# Designing a minibinder for an AB hydrolase-1 domain

The target is an AB hydrolase-1 domain-containing protein from Gammaproteobacteria.

Target sequence: MSDHVILLHGLWMRGFALAMLHRRLAEAGFQVDRFDYLSVAATQQRILDKLQARMLALGADGEPVHLVGHSLGGLLALRACVGAELPSGRVVCLGSPLKGSAAARNFSAWGRGGEVLLGHNRELLEQGFERWTGAREVGVIAGCTPLGLGAVLGHLDGQHDGTVAVEETRLAGLTAHCVVEANHTGLLFSADVARRAGLFLRDGHFPVE

Starting binder sequence: SKEEENKAVLELFDEAQEVIDELVEIVMDAEEEGEIDKETAEEFYKILIKLFDKVQLFRVVFILIKYSNQ

Predicted complex (target, then binder):
């Protein structure tokens, strides 16, 4: 039997955006599910409840249930795993601002426009986590191609993927962290990202290259 | 009303993303079936990523402009 993987998209996306990552992880032998959710309109608690229910259903026979989350999806994946009795598994975050997002804080400075843009997950996007204390091993793949939304996001310090700075993807308590040549959206299309994610889900580490 | 017009525009961004996703699937299927090679498929993916990012940029700008002064 193959391990289960649930894929989570980011802000202002739907499950369709995950098609390439889905196909590549399925080719690597995983049973892949796309978790389609309303990133702005749905309350965070409703999203977390549905995600946890999906994990419990998929893992009912004791099979591992892994999570791969892009951007906001990585933050939600980690939050869903805190304090609940859930199946075993690992988490991979792709370009997720686990320490909080400078871009999200800049959008909030726009007042109501920022509130509409960020939706019910505004606090999570702005603040992230102080540290990872959950039981699941967590791997992070950050992008370093600085092609993205430009000046609208404000200034991003250091290496970044055009939306999220590499340093924003670092968090105390992570199992592994790597940086690849991809912009924020390109993380979803990269064969290298899919390969690294699959290896981490199986072995708990990224390849040495 | 303004609110209804704004929501209609936001739905257009969602519809554009759905078309982009459909195009991604078409390219993936064409590559799998051998109708295009891997190098050609990668060129299409680069274009589709750019298009997706433009749609997201327009969405962000629209929201920030239309809702920040209310």
């Amino acid at each position: 039997m193959s391990d289960h993987v649930i894929l989570l998209h980011g802000l202002w996306m739907r499950g369709f955006a995950l098609a390439m990552l889905h196909r590549r992880l399925a080719e690597a032998g995983f049973q892949v599910d796309r978790f389609d959710y309303l990133s702005v309109a749905a309350t965070q608690q409703r999203i977390l409840d549905k995600l946890q229910a999906r994990m419990l259903a998929l893992g009912a026979d004791g099979e591992p249930v892994h999570l791969v989350g892009h951007s906001l999806g990585g933050l939600l994946a980690l939050r869903a795993c805190v304090g609940a009795e859930l199946p075993s598994g690992r988490v991979v975050c792709l370009g997720s601002p686990l320490k909080g997002s400078a871009a999200a804080r800049n959008f909030s400075a726009w007042g109501r426009g920022g509130e509409v843009l960020l939706g019910h997950n505004r606090e999570l996007l702005e603040q992230g986590f102080e540290r990872w204390t959950g039981a699941r091993e967590v791997g992070v793949i950050a992008g370093c191609t600085p092609l993205g939304l430009g000046a609208v996001l404000g200034h991003l310090d250091g290496q970044h993927d055009g939306t999220v700075a590499v340093e924003e993807t670092r968090l105390a308590g992570l199992t592994a962290h790597c940086v690849v040549e991809a912009n924020h959206t390109g993380l979803l299309f990269s064969a290298d990202v899919a390969r690294r994610a699959g290896l981490f889900l199986r072995d708990g580490h990224f390849p040495v290259e | 009303s303004k609110e209804e017009e704004n929501k209609a525009v936001l739905e257009l961004f969602d519809e554009a993303q759905e078309v982009i996703d459909e195009l991604v699937e078409i390219v993936m299927d064409a590559e799998e079936e051998g109708e295009i090679d891997k190098e050609t498929a990668e060129e299409f993916y680069k274009i589709l990523i750019k298009l997706f990012d433009k749609v997201q940029l327009f969405r962000v700008v629209f929201i920030l402009i239309k809702y920040s002064n209310q």

All structures and outcomes are computed rather than measured, with each effect judged by comparing predicted interfaces.

## The end of helix 2 and the tail

Q: Does L64Y, in the binder's helix 2, improve the fit with the target?

A: No, predicted binding is about the same. L64 rests against target F107, W110 and G113, whereas the larger tyrosine keeps only W110. Nearby, binder V60 gains target W110 and V152 while binder I63 loses target W12, so the changes may offset one another. The starting design remains the current lead.

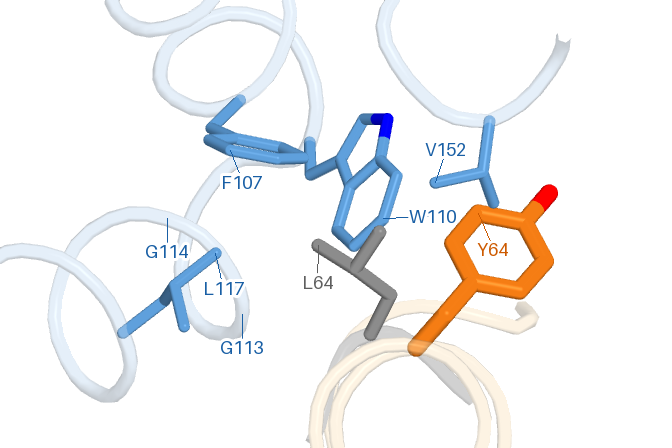
L64Y, with the old side chain in gray, the new one in orange, and target residues including F107, W110 and G113 in blue. These views use one predicted model apiece and draw its polar contacts as dashes; the description keeps to bonds found in a majority of the models.

Q: Is S68T, in the binder's tail, beneficial, detrimental or neutral?

A: Neutral, by prediction. Serine and threonine both carry a hydroxyl, and both hydrogen-bond to the backbone of target W110. Binder L57 loses touch with target V152 at no evident cost. S68 stays.

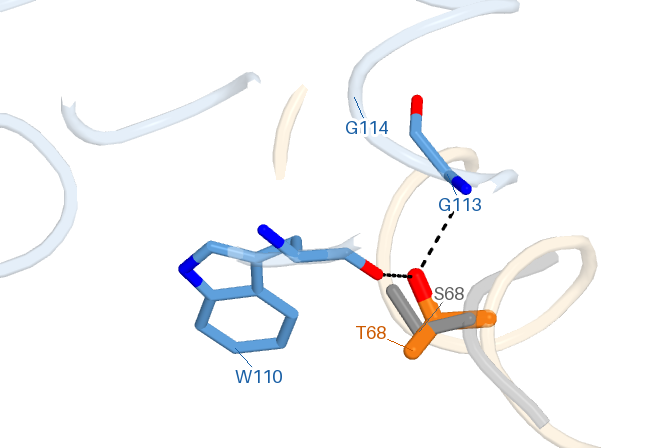
S68T beside target W110, G113 and G114.

## Helix 1 and the tail

Q: Relative to the current lead, is the helix 1 mutant E32D a tighter or a looser binder?

A: Neither; predicted affinity roughly matches. The shorter aspartate preserves the salt bridge to target R23, though it also lies near the like charge of target E27. Either acid seems to serve, and E32 stays.

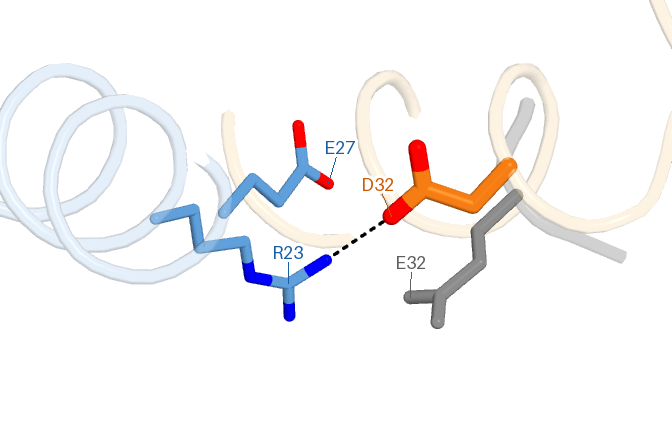
E32D with target R23 and E27.

Q: Can I make Q17L in helix 1 without losing binding?

A: Yes, binding is expected to hold steady. Q17 hydrogen-bonds to the backbone of target W12, which a leucine side chain cannot do; it leans on target F16 instead. Binder D21 also loses its bond to target A17, and binder Y45 and L57 lose target F189 and V152, respectively. The new nonpolar contact may compensate, but the substitution is not kept.

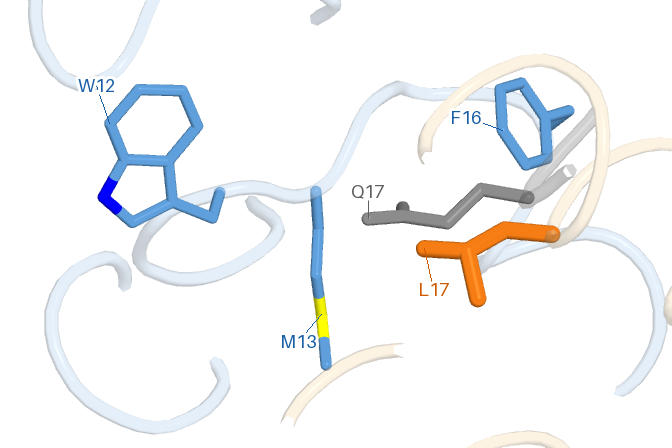
Q17L near target W12, M13 and F16.

Q: If D21F were made in helix 1, would binding suffer?

A: No, predicted binding actually improves. D21 touches target F16 and hydrogen-bonds to the backbone of target A17. Phenylalanine gives up that bond and lies against target F16, A17 and F189. This patch is nonpolar, so it probably suits an aromatic ring better than a charge that must shed water. D21F is carried forward into the current lead.

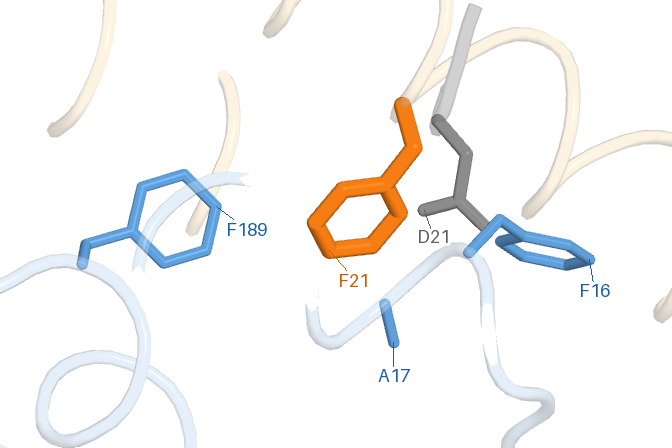
D21F among target F16, A17 and F189.

Q: Does N69L, in the tail, make the interface more complementary?

A: No, modelled binding is essentially unchanged. Neither asparagine nor leucine makes a lasting contact with the target, so the added nonpolar surface apparently has nothing to cover. N69 stays.

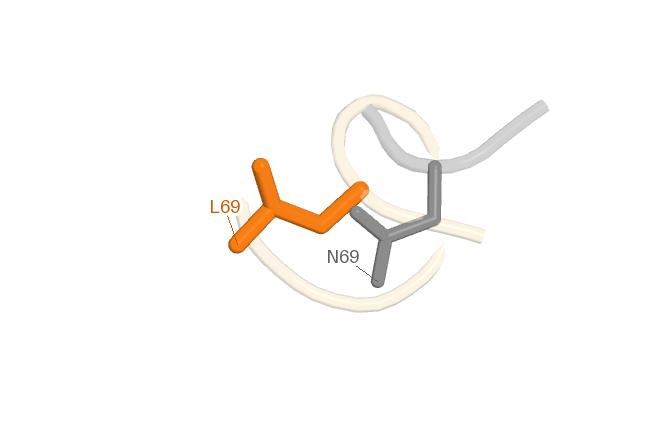
N69L, with no target residue close enough to be drawn.

Q: Which label fits M28L in helix 1: beneficial, detrimental or neutral?

A: Neutral, as computed. Leucine sits against target M20 and R23 just as methionine does, consistent with their similar size and nonpolar character. Binder E25 trades its contact with target A19 for a salt bridge to target R23. The current lead keeps M28.

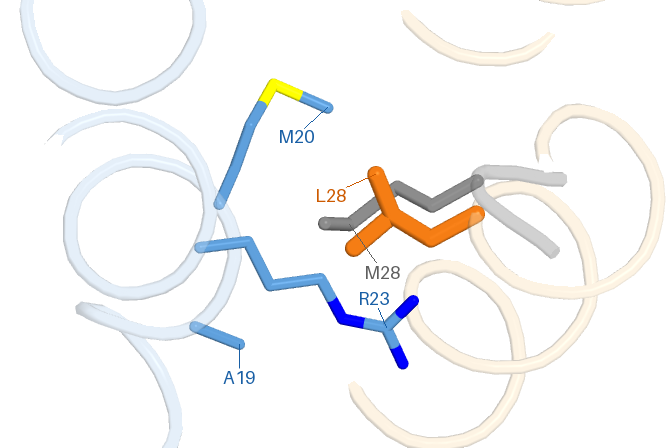
M28L beside target A19, M20 and R23.

Q: Does the helix 1 mutant V24G bind more tightly or more loosely than the current lead?

A: More tightly, by prediction. V24 contacts target M20 and F189, while glycine only grazes M20. However, binder F21 now also reaches target M20 and L188, and binder E25 settles against target R23, although binder Q17 loses its bond to target W12. Removing the valine may let the neighbouring residues seat more closely, outweighing glycine's usual cost in a helix. V24G joins D21F in the current lead.

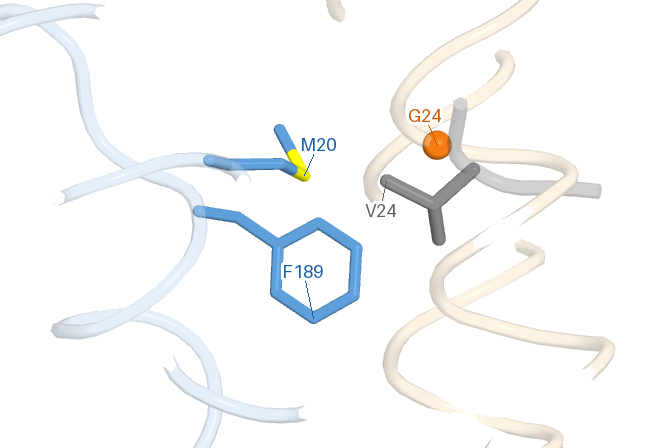
V24G opposite target M20 and F189.

Q: Can I order E18M, in helix 1, without worrying about losing binding?

A: Yes, predicted binding holds steady. Glutamate and methionine both lie against target F16. The carbon portion of glutamate may already supply what this contact needs, and E18 stays.

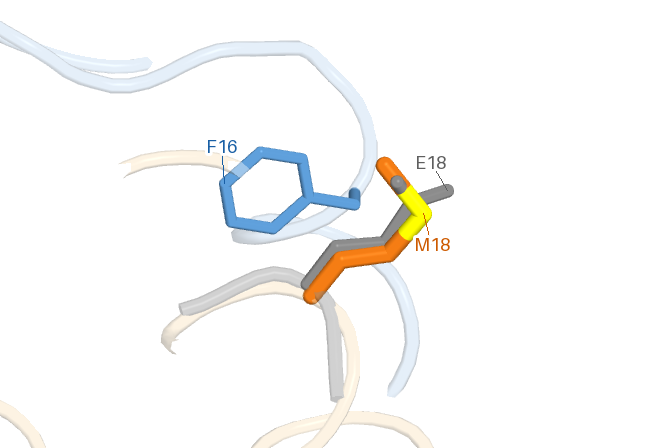
E18M next to target F16.

Q: Would binding suffer with Q17R in helix 1?

A: Yes, it is predicted to suffer. Q17 now simply rests on target F16; arginine keeps that contact and adds a hydrogen bond to the backbone of target W12. But binder R59 loses both its own bond to that backbone and its packing against W12, and binder F21 loses target M20.

New contacts from binder V60 to target W12 and binder L64 to target L117 do not rescue the mutant. The two arginines plausibly compete for one site, where their charges would also repel. Q17 stays.

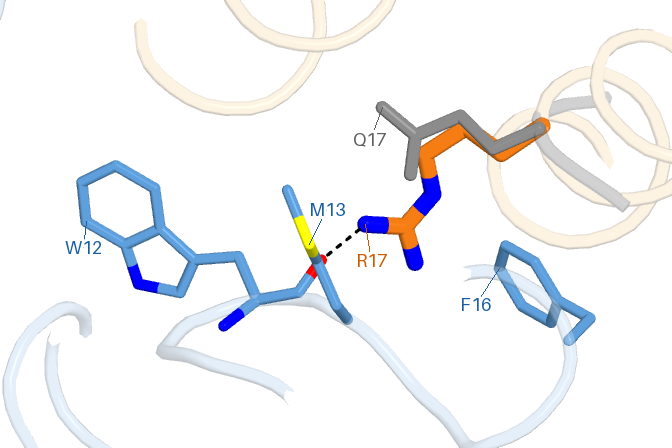
Q17R near target W12, M13 and F16.

## Across the two helices

Q: Does L57F, in helix 2, improve complementarity with the target?

A: No, computed binding stays about level. Leucine spans target L149 and V152, while phenylalanine touches only L149. The bigger side chain finds no new partner, and L57 stays.

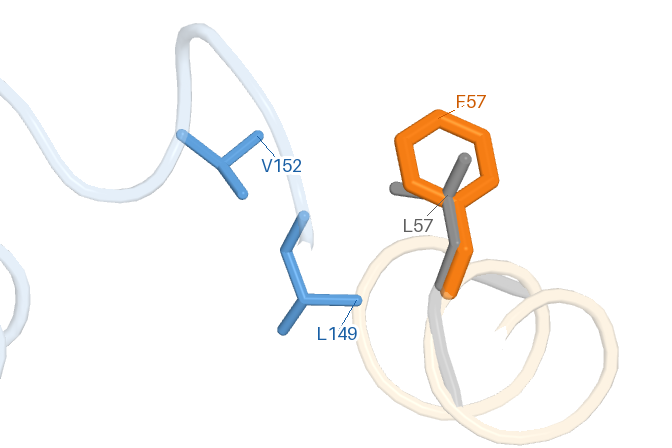
L57F with target L149 and V152.

Q: Should E18L, in helix 1, be called beneficial, detrimental or neutral?

A: Neutral, in the prediction. Leucine meets target F16, as glutamate and methionine do. This suggests that the position is fairly indifferent to charge, and the substitution is not kept.

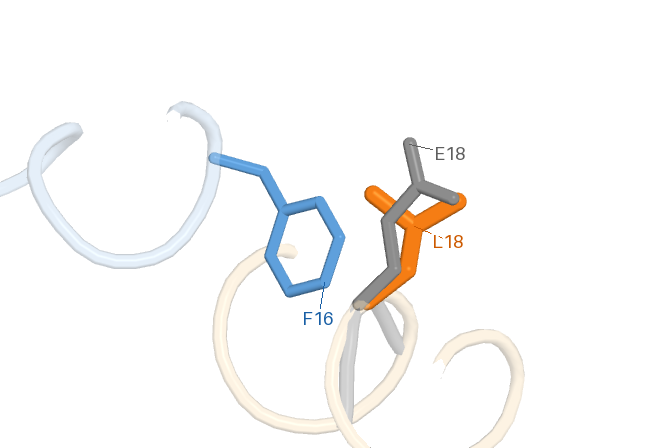
E18L next to target F16.

Q: Compared with the current lead, is the helix 2 mutant I49V tighter or looser?

A: Neither; modelled affinity is about equal. Valine is one carbon smaller but still covers target T185, G186 and F189. Either branched nonpolar side chain appears sufficient, and I49 stays.

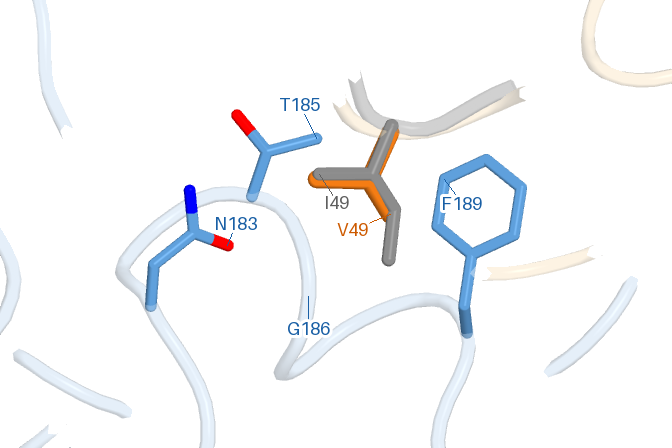
I49V facing target N183, T185, G186 and F189.

Q: Can I introduce V61M in helix 2 without giving up binding?

A: Yes, binding is expected to hold. V61 has no consistent partner on the target, and the longer methionine only brushes target V152. Binder Y67 gains contact with target R112, with no clear benefit. V61 stays.

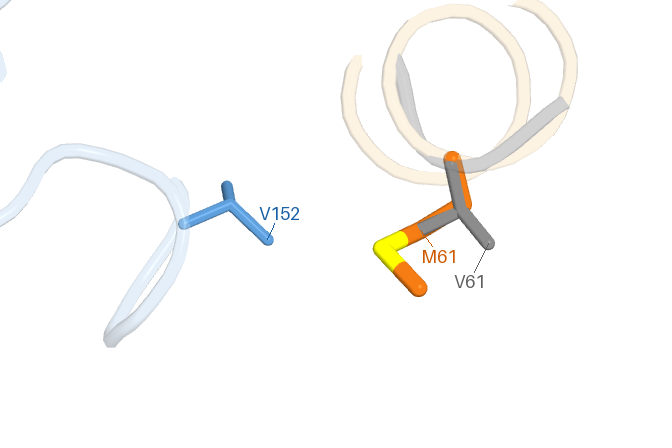
V61M near target V152.

## The target-facing side of helix 1

Q: If Q17S were made, would binding to the target suffer?

A: No, it is predicted to hold steady. Serine touches target F16 as glutamine does, though binder F21 loses target M20 and L188. Those F21 contacts thus seem dispensable, so they may not explain the gain from V24G, and the disturbance of binder R59 looks the likelier problem with Q17R. The current lead keeps Q17.

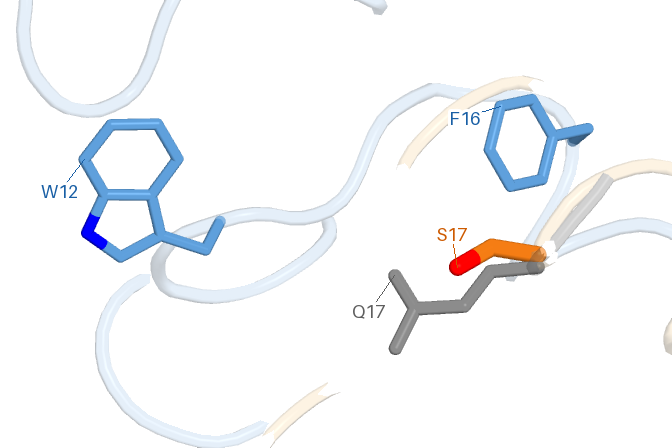
Q17S with target W12 and F16.

Q: Does F21G give a better fit at the interface?

A: No, predicted binding worsens. F21 contacts target F16, A17, M20, L188 and F189, and glycine holds on to none of them. Binder E25 also loses its salt bridge to target R23, and binder I63 loses target W12. Binder F52 gains target A17, and binder Q56 and V60 gain target W12, but these apparently cannot replace the ring. Another glycine may also destabilize the helix. F21 stays.

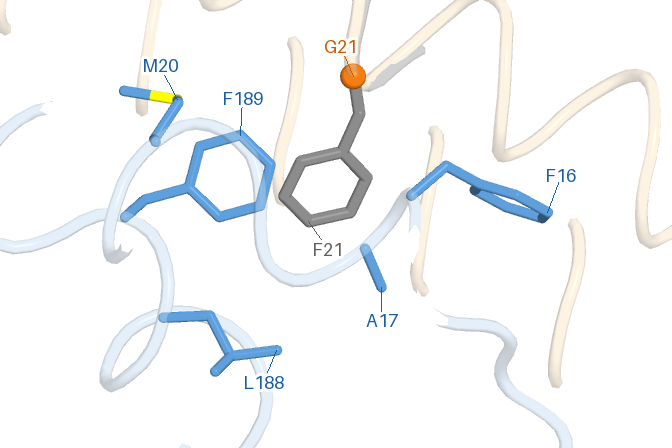
F21G among target F16, A17, M20, L188 and F189.

Q: With D21F and V24G in place, is E32D beneficial, detrimental or neutral?

A: Neutral again, by prediction. Both acids pair with target R23 and both now sit near target E27, so the balance of attraction and repulsion probably changes little. E32 stays.

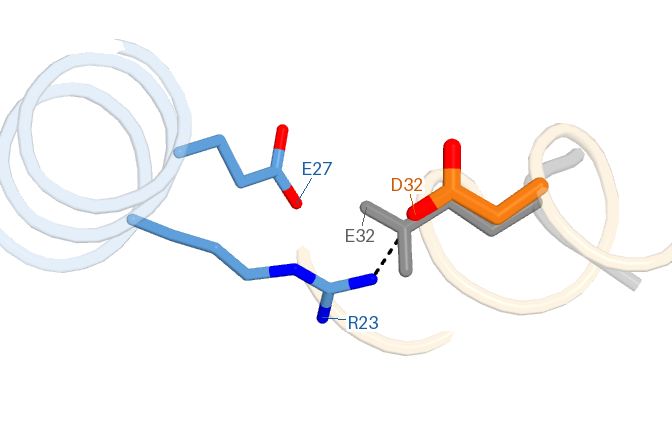
E32D beside target R23 and E27.

## The whole interface

The best design carries D21F and V24G. It is predicted to bind far better than the starting design, and its interface is modelled with confidence.

Final binder sequence: SKEEENKAVLELFDEAQEVIFELGEIVMDAEEEGEIDKETAEEFYKILIKLFDKVQLFRVVFILIKYSNQ

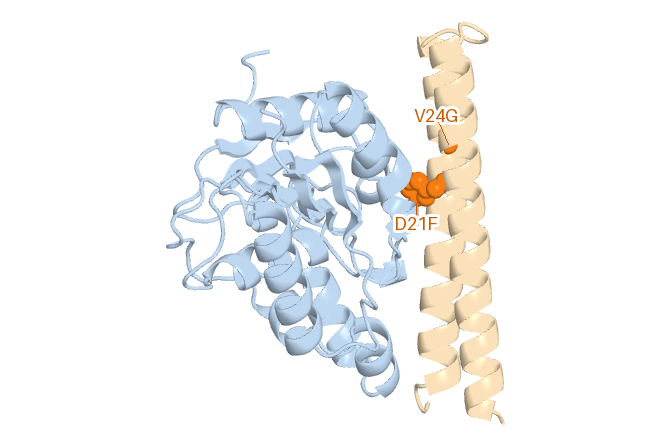
The final complex, with the target in pale blue, the binder in pale orange and the substitutions D21F and V24G as orange spheres.

Q: What does this target want from a binder?

A: On helix 1, the predictions favor a large nonpolar side chain, here phenylalanine, at binder position 21, facing the patch around target F16, A17 and F189. Alongside it, they favor glycine over valine at position 24. Binder M28 covers target M20, and the binder's acidic E25, D29 and E32 pair with target R23.

On helix 2, the modelled interface is mostly nonpolar. Binder Y45, L48, I49 and F52 cover the region around target T185 and F189, while binder V60, I63 and L64 meet the surface formed by target W12, F107, W110 and L117. Binder D53 hydrogen-bonds to target N183 and T185, and binder R59 to the backbone of target W12. Most of these positions are not varied, so their needs are inferred from contacts alone.

The substitutions tried at binder positions 18, 28, 32, 49, 57, 61, 64, 68 and 69 make little predicted difference, so added bulk or hydrophobicity is not enough by itself. The predictions favor avoiding glycine or aspartate at position 21, and arginine at position 17, where it appears to displace binder R59 from target W12.